Engineer: The target is an alkyl sulfatase C-terminal domain-containing protein from Paraglaciecola, possibly just one domain of it: MKRASFISIDDEDVDLILSFALEDEALGVRSLILMRTPKFESLVIEEERGVRVSLEGQETDEEDSMLVRVTLSSKDIEIATMTGIYKVDLSKVGKAELDSVYPFLQKMNFDNKFEISHA

The starting binder is a nanobody: QVQLQESGGGLVQPGGSLRLSCAASGSTSNLRPLGWYRQDPGKGRELVALIIRFGFTLYAGSVKGRFTISRDNAKNTVYLEMSSLKPEDTAVYYCNAIVRLSSRDEVDFWGQGTQVTVSS

A model of the two together, with the target as the first chain:
Amino acid sequence: MKRASFISIDDEDVDLILSFALEDEALGVRSLILMRTPKFESLVIEEERGVRVSLEGQETDEEDSMLVRVTLSSKDIEIATMTGIYKVDLSKVGKAELDSVYPFLQKMNFDNKFEISHA
Amino acid sequence: QVQLQESGGGLVQPGGSLRLSCAASGSTSNLRPLGWYRQDPGKGRELVALIIRFGFTLYAGSVKGRFTISRDNAKNTVYLEMSSLKPEDTAVYYCNAIVRLSSRDEVDFWGQGTQVTVSS
């Protein structure tokens, strides 16, 4: 389980971005990014709509990068895609940042494209 | 301040392939998203494919699985590789780029277009 140094939320009308700055021995920080762009989704089919997940420095298949489920607890978050799971330790993340995660996930999930659960 | 030049269009038989290129010049550091639209005469432009932030791609349903969008950042060029072409893919293809001026202000740039004709 990798530990996040901090969380970043970008809530612009065009882009919805949730980032975890994961501690990395070689790079110092490696970003895990959840991103959605509702503006452009009206121009594509339903299967292309949803939250995309990317880990910095990792090549991803578009279909394989789609978010399926998020499980949030007091100490960690599990992010499941079609083919993988990212488990993130949140013990270093401040309370204000943590309190913003769930509401933002709900905003990203305005049309129920993934499951959100509390463990 | 940004200019887009498309190339690679032409006449091709059904089932054939083409590669479109869009070279960007000018103040190009913040070109996002980059993509392709197409248009029949007298109709509006429809999305074909986009590259958005963090390298993610979006495709129109009619082209998914047949077309591939990619970008060469060193050359400031975006490509559309089209395969299994059908007569209904016949259109003028336009490259589009967006420059973000501020967190909520964006400007669209369009190329002049390149004709793709799929005919037996």
């Amino acid at each position: 389980m990798k530990r996040a140094s901090f969380i970043s939320i970008d809530d612009e009308d065009v882009d919805l971005i949730l980032s975890f700055a994961l501690e990395d021995e070689a790079l110092g920080v490696r970003s895990l990014i959840l991103m959605r762009t509702p503006k452009f989704e009206s121009l594509v089919i339903e299967e292309e709509r949803g939250v995309r997940v990317s880990l910095e420095g990792q090549e991803t298949d578009e279909e394989d990068s789609m978010l399926v489920r998020v499980t949030l607890s007091s100490k960690d978050i599990e992010i499941a895609t079609m083919t993988g799971i990212y488990k993130v330790d949140l013990s270093k993340v401040g309370k204000a940042e943590l309190d913003s995660v769930y509401p933002f996930l709900q905003k990203m999930n305005f049309d129920n494209k993934f499951e959100i659960s509390h463990a | 301040q940004v200019q887009l030049q498309e190339s690679g269009g032409g006449l091709v038989q059904p089932g054939g392939s083409l590669r479109l290129s869009c070279a960007a010049s000018g103040s190009t550091s913040n070109l996002r998203p980059l993509g392709w639209y197409r248009q029949d005469p007298g109709k509006g432009r429809e999305l074909v494919a986009l590259i958005i932030r963090f390298g993610f791609t979006l495709y129109a349903g009619s082209v998914k699985g047949r077309f591939t969008i990619s970008r060469d950042n060193a050359k400031n060029t975006v490509y559309l590789e089209m395969s299994s072409l059908k007569p209904e893919d016949t259109a003028v293809y336009y490259c589009n780029a967006i420059v973000r001026l501020s967190s909520r202000d964006e400007v669209d740039f369009w190329g002049q277009g390149t004709q793709v004709t799929v005919s037996s």

What does the site look like?

Analyst: The structures and binding outcomes here all come from computation, not measurement. Numbering is sequential along each chain, with no antibody scheme.

The target offers a hydrophobic surface, with Ile17, Ile33 and Met35 on strands and Phe40 and Leu43 in a helical stretch. Charged residues lie around it, including Asp10, Glu12, Asp15, Lys39 and Glu48. The nanobody's CDR2 covers the strands, with a backbone hydrogen bond from its Thr57 to target Arg52. CDR1, CDR3 and the framework add further contacts.

Engineer: I'm worried F56V might wreck binding. Should I be?

Analyst: Yes, binding is predicted to worsen, so the starting design remains the parent. Binder Phe56 in CDR2 lies across target Met35, Arg52, Val53 and Ser54, whereas the mutant cannot be placed reliably. Valine is still hydrophobic, but probably too short to cover that surface.

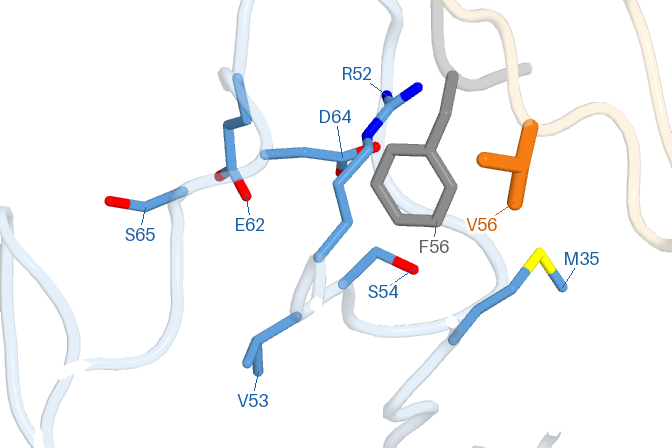
F56V near target Met35, Arg52, Val53 and Ser54, with the old side chain gray, the new one orange and target residues blue. Each close-up shows one of several predicted models, with close polar atoms joined by dashes; a bond that most other predictions lack is treated as absent in the text.

Engineer: Does L50D+L58G+S103K leave binding unchanged?

Analyst: No, predicted binding goes down, and the parent stays. In CDR2, Leu50 rests against target Phe40 and Leu58 grazes the same area, while Ser103 in CDR3 brushes target Glu12. The mutant has no dependable binding geometry. Trading two leucines for a charge and a glycine plausibly spoils the hydrophobic fit, though the three effects cannot be separated.

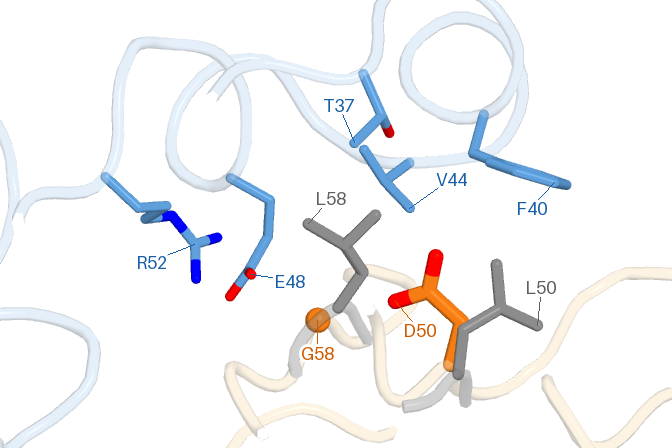
L50D and L58G, laid onto the parent's pose, near target Thr37, Phe40 and Val44.

Engineer: How does L34M+I52L alter the interaction?

Analyst: The predicted interaction is enhanced, and this becomes the parent. Leu52 in CDR2 meets target Met35 and Thr37 just as isoleucine does. Position 34 in CDR1 makes no lasting contact with either side chain. Both mutations preserve hydrophobic character, and the contacts don't explain the gain.

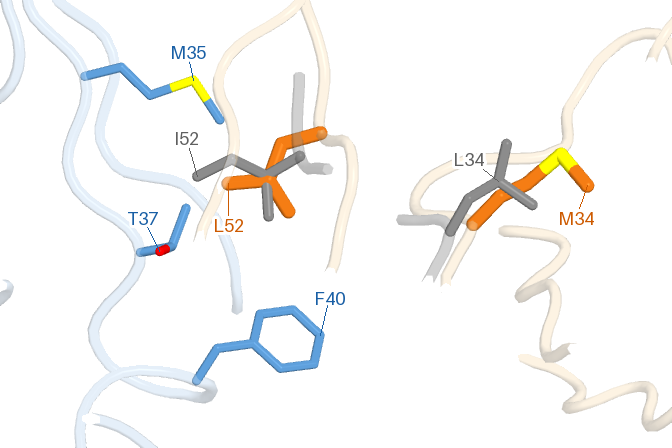
I52L and L34M, with target Met35, Thr37 and Phe40.

Engineer: Can L58D+R100F out-bind the parent?

Analyst: No, it is predicted to fall far short, so we keep the parent. There, Leu58 skims target Thr37, Phe40, Val44, Glu48 and Arg52, and Arg100 in CDR3 leans on target Val14. No reliable complex emerges for the mutant. Aspartate may suit those hydrophobic and acidic neighbors poorly, and phenylalanine removes a positive charge near the target's acidic loop. Either could be responsible.

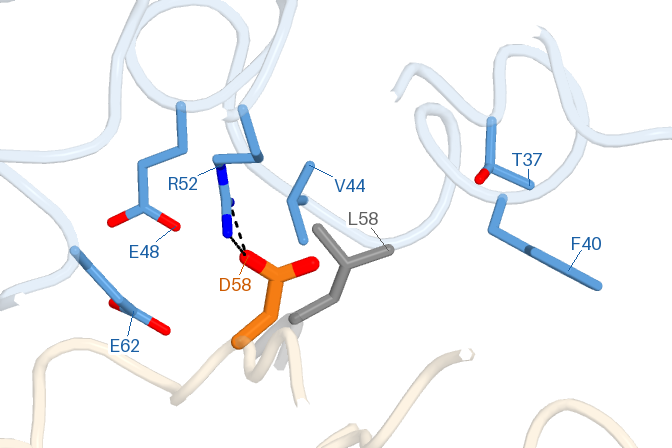
L58D near target Thr37, Phe40, Val44, Glu48 and Arg52.

Engineer: Should I worry about L50T+L52T?

Analyst: Yes, binding is predicted to be much worse, and neither mutation is kept. Binder Leu50 covers target Phe40, and Leu52 covers target Met35 and Thr37. With threonines, the binder's placement becomes uncertain. These shorter, more polar side chains probably leave the hydrophobic surface poorly filled.

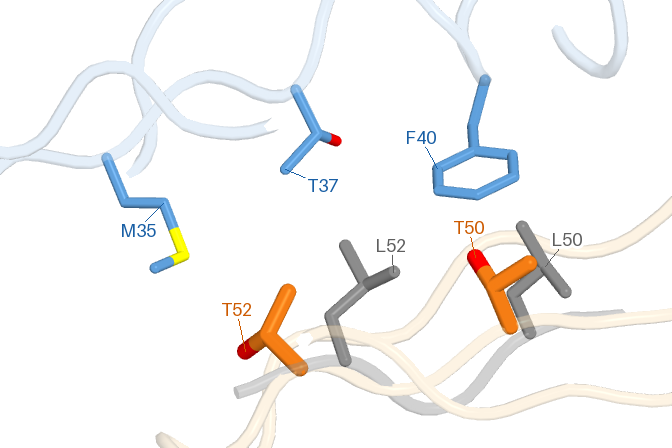
L52T and L50T beside target Met35, Thr37 and Phe40.

Engineer: Is binding the same with F54A+L58V?

Analyst: No, predicted binding drops sharply, and the parent stands. Phe54 in CDR2 sits against target Ile17, Ile33 and Met35, while Leu58 makes only glancing contacts. The mutant yields no trustworthy arrangement. Removing the ring from that hydrophobic cluster is the likelier cause, but L58V may contribute.

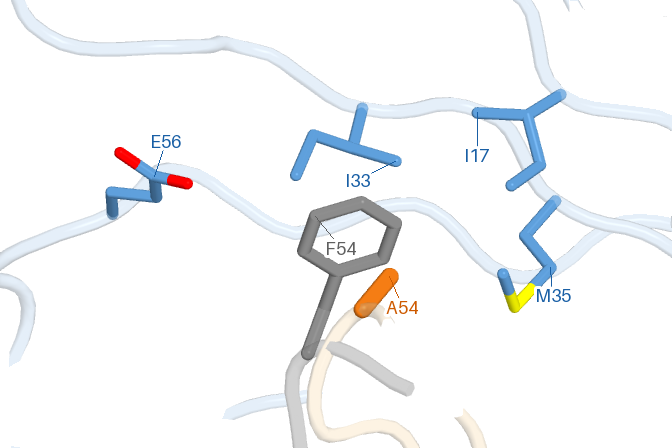
F54A near target Ile17, Ile33 and Met35.

Engineer: What does S103D do to the interaction?

Analyst: It leaves the predicted interaction about the same and isn't carried forward. Binder Ser103 only brushes target Glu12 and Asp13, and aspartate has no persistent contact. An acid could be repelled there, but it seems able to stay clear at little cost.

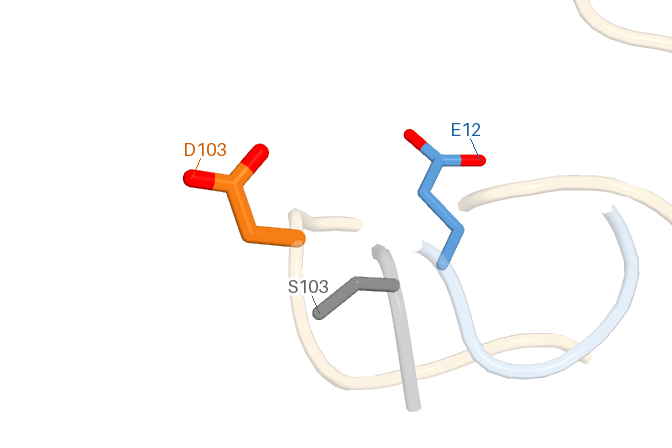
S103D with target Glu12.

Engineer: Can the E106Y mutant beat the parent?

Analyst: Yes, it is predicted to, and it is the new parent. Glu106 in CDR3 forms a salt bridge with target Lys39. Tyrosine gives that up, hydrogen-bonds to target Glu12 and lies against Asp13 and Val14. A ring with a hydroxyl appears to suit this loop, offering both nonpolar surface and a donor for an acid.

Elsewhere, binder Pro33 reaches target Val14, and Ser103 gains contact with target Glu12 and a backbone hydrogen bond with Asp13. Binder Arg53 and Phe54 lose contact with target Met35.

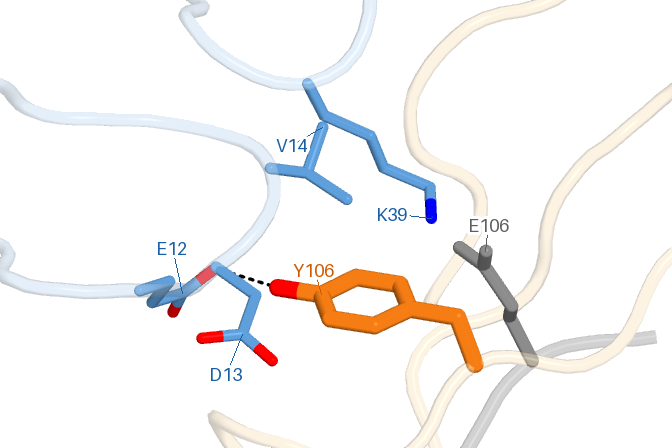
E106Y with target Glu12, Asp13, Val14 and Lys39.

Engineer: I'm concerned that P33A+G55D+S102G could hurt binding. Could it?

Analyst: No, it should enhance predicted binding, and all three carry forward. In CDR1, Ala33 retains proline's contact with target Phe40 but not with Val14. Positions 55 in CDR2 and 102 in CDR3 have no stable contacts before or after. Binder Leu52 and Leu58 now settle against Phe40, while Ser103 loses its new contacts and Phe56 loses target Val53. Closer packing around Phe40 may explain the gain, but no single mutation can be credited.

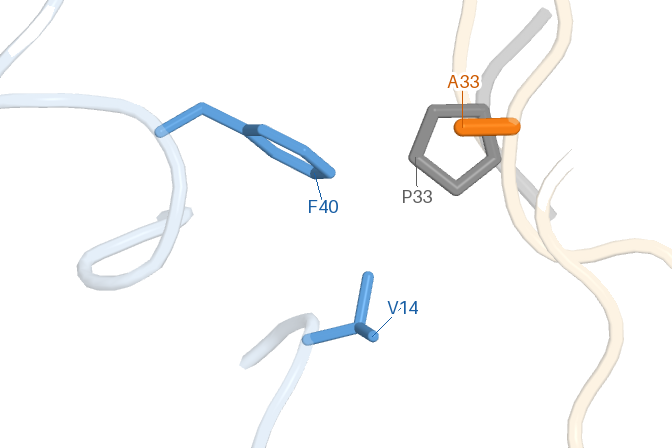
P33A beside target Val14 and Phe40.

Engineer: Does A33R+Y106F leave binding as it is?

Analyst: No, it falls steeply in the prediction, so the parent is retained. Binder Ala33 fits against target Phe40, and Tyr106 hydrogen-bonds to target Glu12 and the Asp13 backbone while covering Val14. The mutant's position on the target is unresolved. Arginine may crowd Phe40, and phenylalanine lacks the hydroxyl, so there are two plausible causes.

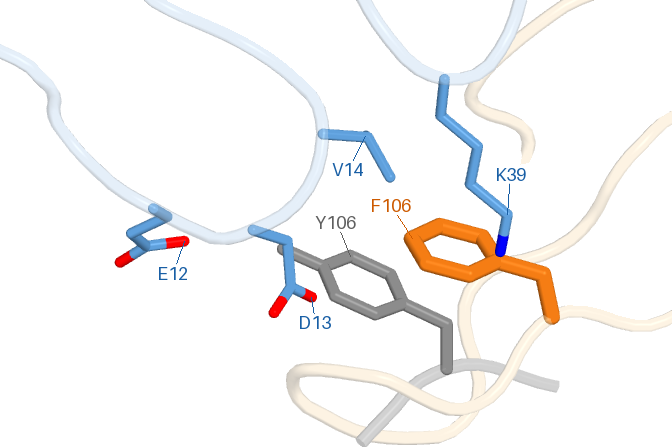
Y106F with target Glu12, Asp13, Val14 and Lys39.

Engineer: How does F54H+I98F change the interaction?

Analyst: The modelled interaction is enhanced, making this the parent. His54 preserves phenylalanine's contacts with target Ile17 and Ile33. In CDR3, Ile98 reaches only target Phe40, whereas Phe98 spans Val14, Lys39 and Phe40. Binder Arg32 also gains contact with target Glu12, while Arg104 loses its salt bridge to target Asp13. The broader coverage at 98 is an appealing explanation, though neither mutation is seen alone.

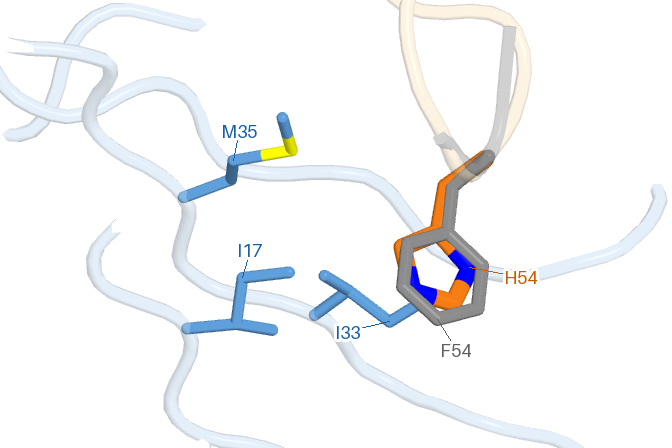
F54H near target Ile17, Ile33 and Met35.

Engineer: Can V107E outdo the parent?

Analyst: No, the predictions roughly tie, and the parent stays. Neither valine nor glutamate at this CDR3 position holds a contact with the target, so the added charge probably has little to act on.

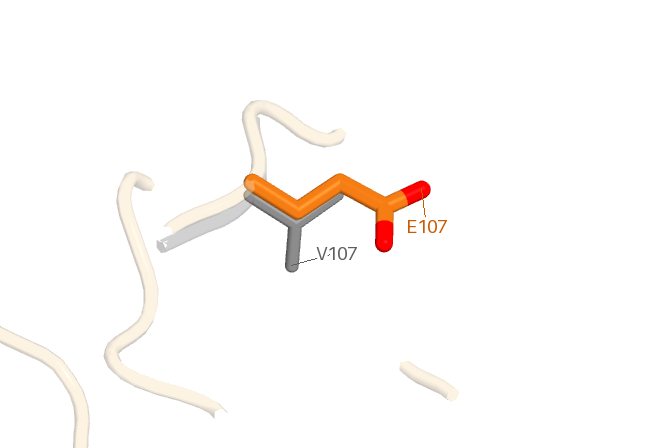
V107E, with no target residue close enough to draw.

Engineer: Is D105E+V107E likely to damage binding?

Analyst: No, it seems to leave predicted binding alone, and we keep the parent. Both CDR3 positions remain without regular target contacts, and lengthening Asp105 to glutamate preserves its charge.

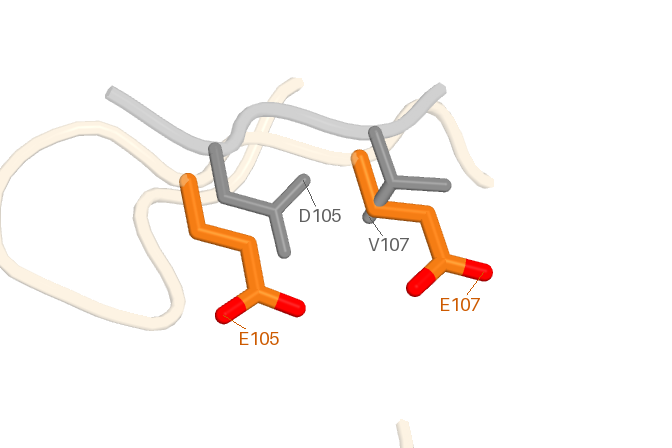
D105E and V107E, with no target residue near enough to show.

Engineer: Is binding unchanged with N30G+V107E?

Analyst: Yes, essentially unchanged in the prediction, so neither is adopted. Position 30 in CDR1, like 107, doesn't consistently engage the target in either form. Binder Arg32 loses its packing against target Glu12 without an evident cost.

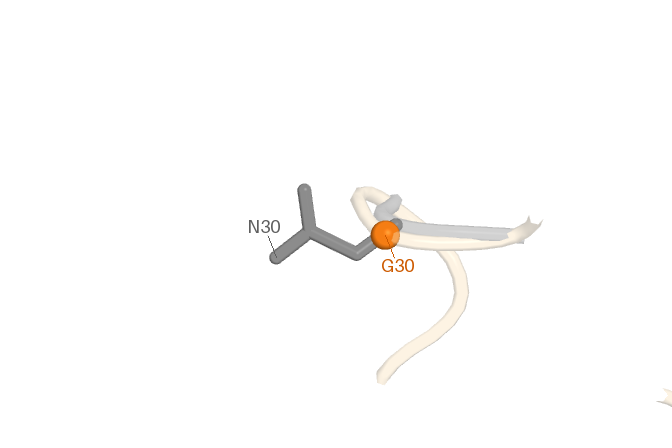
N30G, with no target residue within drawing range.

Engineer: What is the effect of L50Q+L58P+R100K on the interaction?

Analyst: The predicted interaction is greatly diminished, and the parent holds. Both leucines press against target Phe40, and Arg100 forms a salt bridge with target Glu12. The mutant has no convincing docked arrangement. Lysine keeps the charge, while glutamine adds polarity beside Phe40 and proline may distort the backbone. I suspect the two leucine replacements, without being able to clear lysine.

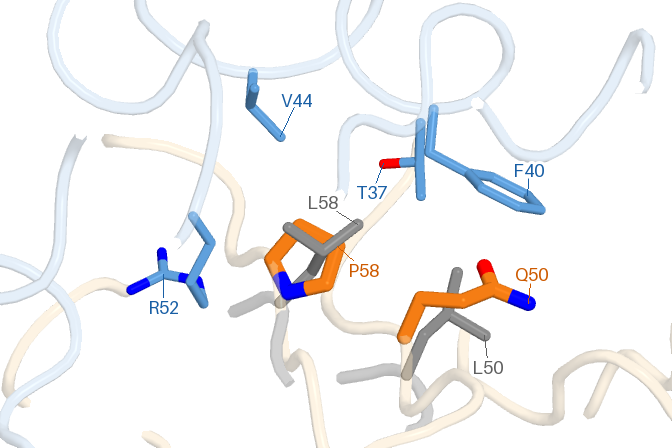
L58P and L50Q near target Thr37, Phe40, Val44 and Arg52.

Engineer: Can H54G+R104N+D105E bind better than the parent?

Analyst: No, it falls well short in the prediction and is set aside. Glycine gives up the binder's His54 contacts with target Ile17 and Ile33, merely grazing target Ser54. Position 104 brushes target Asp13 either way, and 105 stays uninvolved. Binder Phe56 picks up target Ile33 and Val53, Arg32 trades target Glu12 for a salt bridge to Asp15, and Arg53 loses its bridge to Glu12. The missing ring is the likeliest cause, consistent with the mutant carrying F54A.

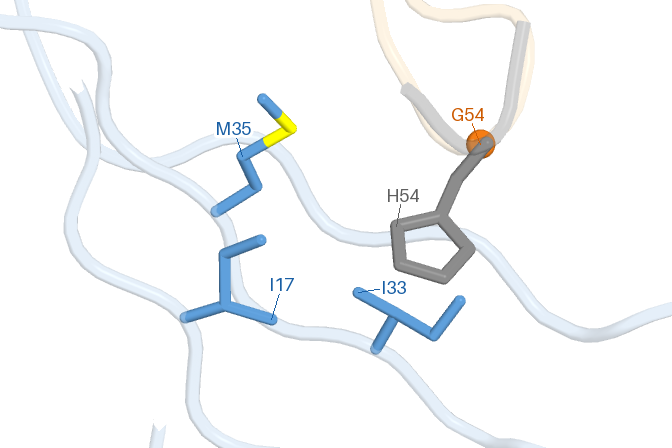
H54G beside target Ile17, Ile33 and Met35.

Engineer: Might Y59N+R104N wreck binding?

Analyst: No, predicted binding is about the same, and the parent stays. Position 59 in CDR2 only skims target Val44 and Glu48 with either side chain, as 104 does Asp13. Binder Leu58 gains contact with target Thr37. This tolerance of R104N, like the earlier tolerance of D105E, points further toward H54G as the problem in the previous mutant.

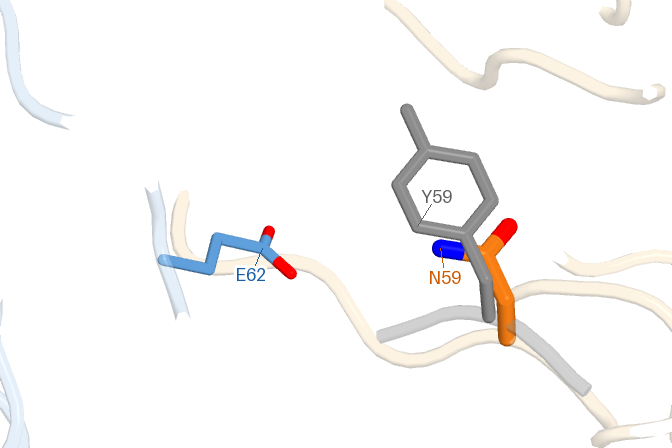
Y59N with target Glu62.

Engineer: Which design comes out best overall?

Analyst: The one carrying P33A+L34M+I52L+F54H+G55D+I98F+S102G+E106Y. It is predicted to bind far better than the start, though its modelled interface is only moderately confident.

Its sequence is: QVQLQESGGGLVQPGGSLRLSCAASGSTSNLRAMGWYRQDPGKGRELVALILRHDFTLYAGSVKGRFTISRDNAKNTVYLEMSSLKPEDTAVYYCNAFVRLGSRDYVDFWGQGTQVTVSS

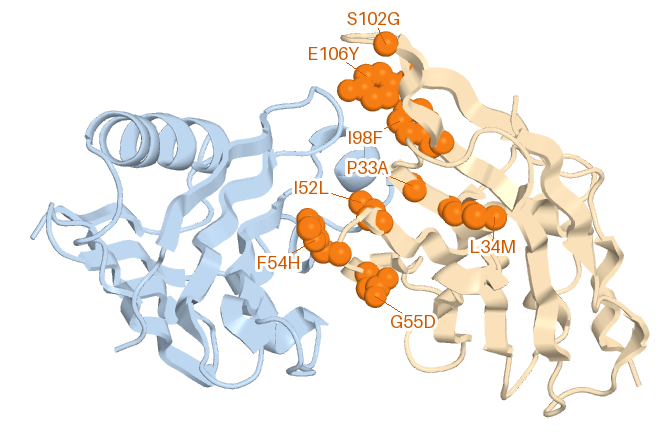
The final complex, with the target pale blue, the binder pale orange and side chains that differ from the start as orange spheres.

Engineer: So what does this target want from a binder?

Analyst: The predictions favor hydrophobic coverage of target Phe40, here from Leu50, Leu58, a small Ala33 and an aromatic Phe98. Over the target's strands, they favor leucine at binder position 52, phenylalanine at 56, and a ring at 54, either histidine or phenylalanine.

At the acidic edge, they favor Tyr106, which hydrogen-bonds to target Glu12 and covers Val14. The best model also has binder Arg32, Arg53 and Arg100 pairing with target acids, and framework Leu47 and Lys64 meeting target Leu43 and Glu48, though none of these is tested alone.

The predictions argue against shrinking the rings at 54 and 56, putting polar residues at 50 and 52, replacing Leu58, or combining a bulky residue at 33 with loss of the hydroxyl at 106. Most of those warnings rest on combined mutations. Peripheral binder positions 30, 59, 103, 104, 105 and 107 tolerate changes, with no predicted gain from those substitutions.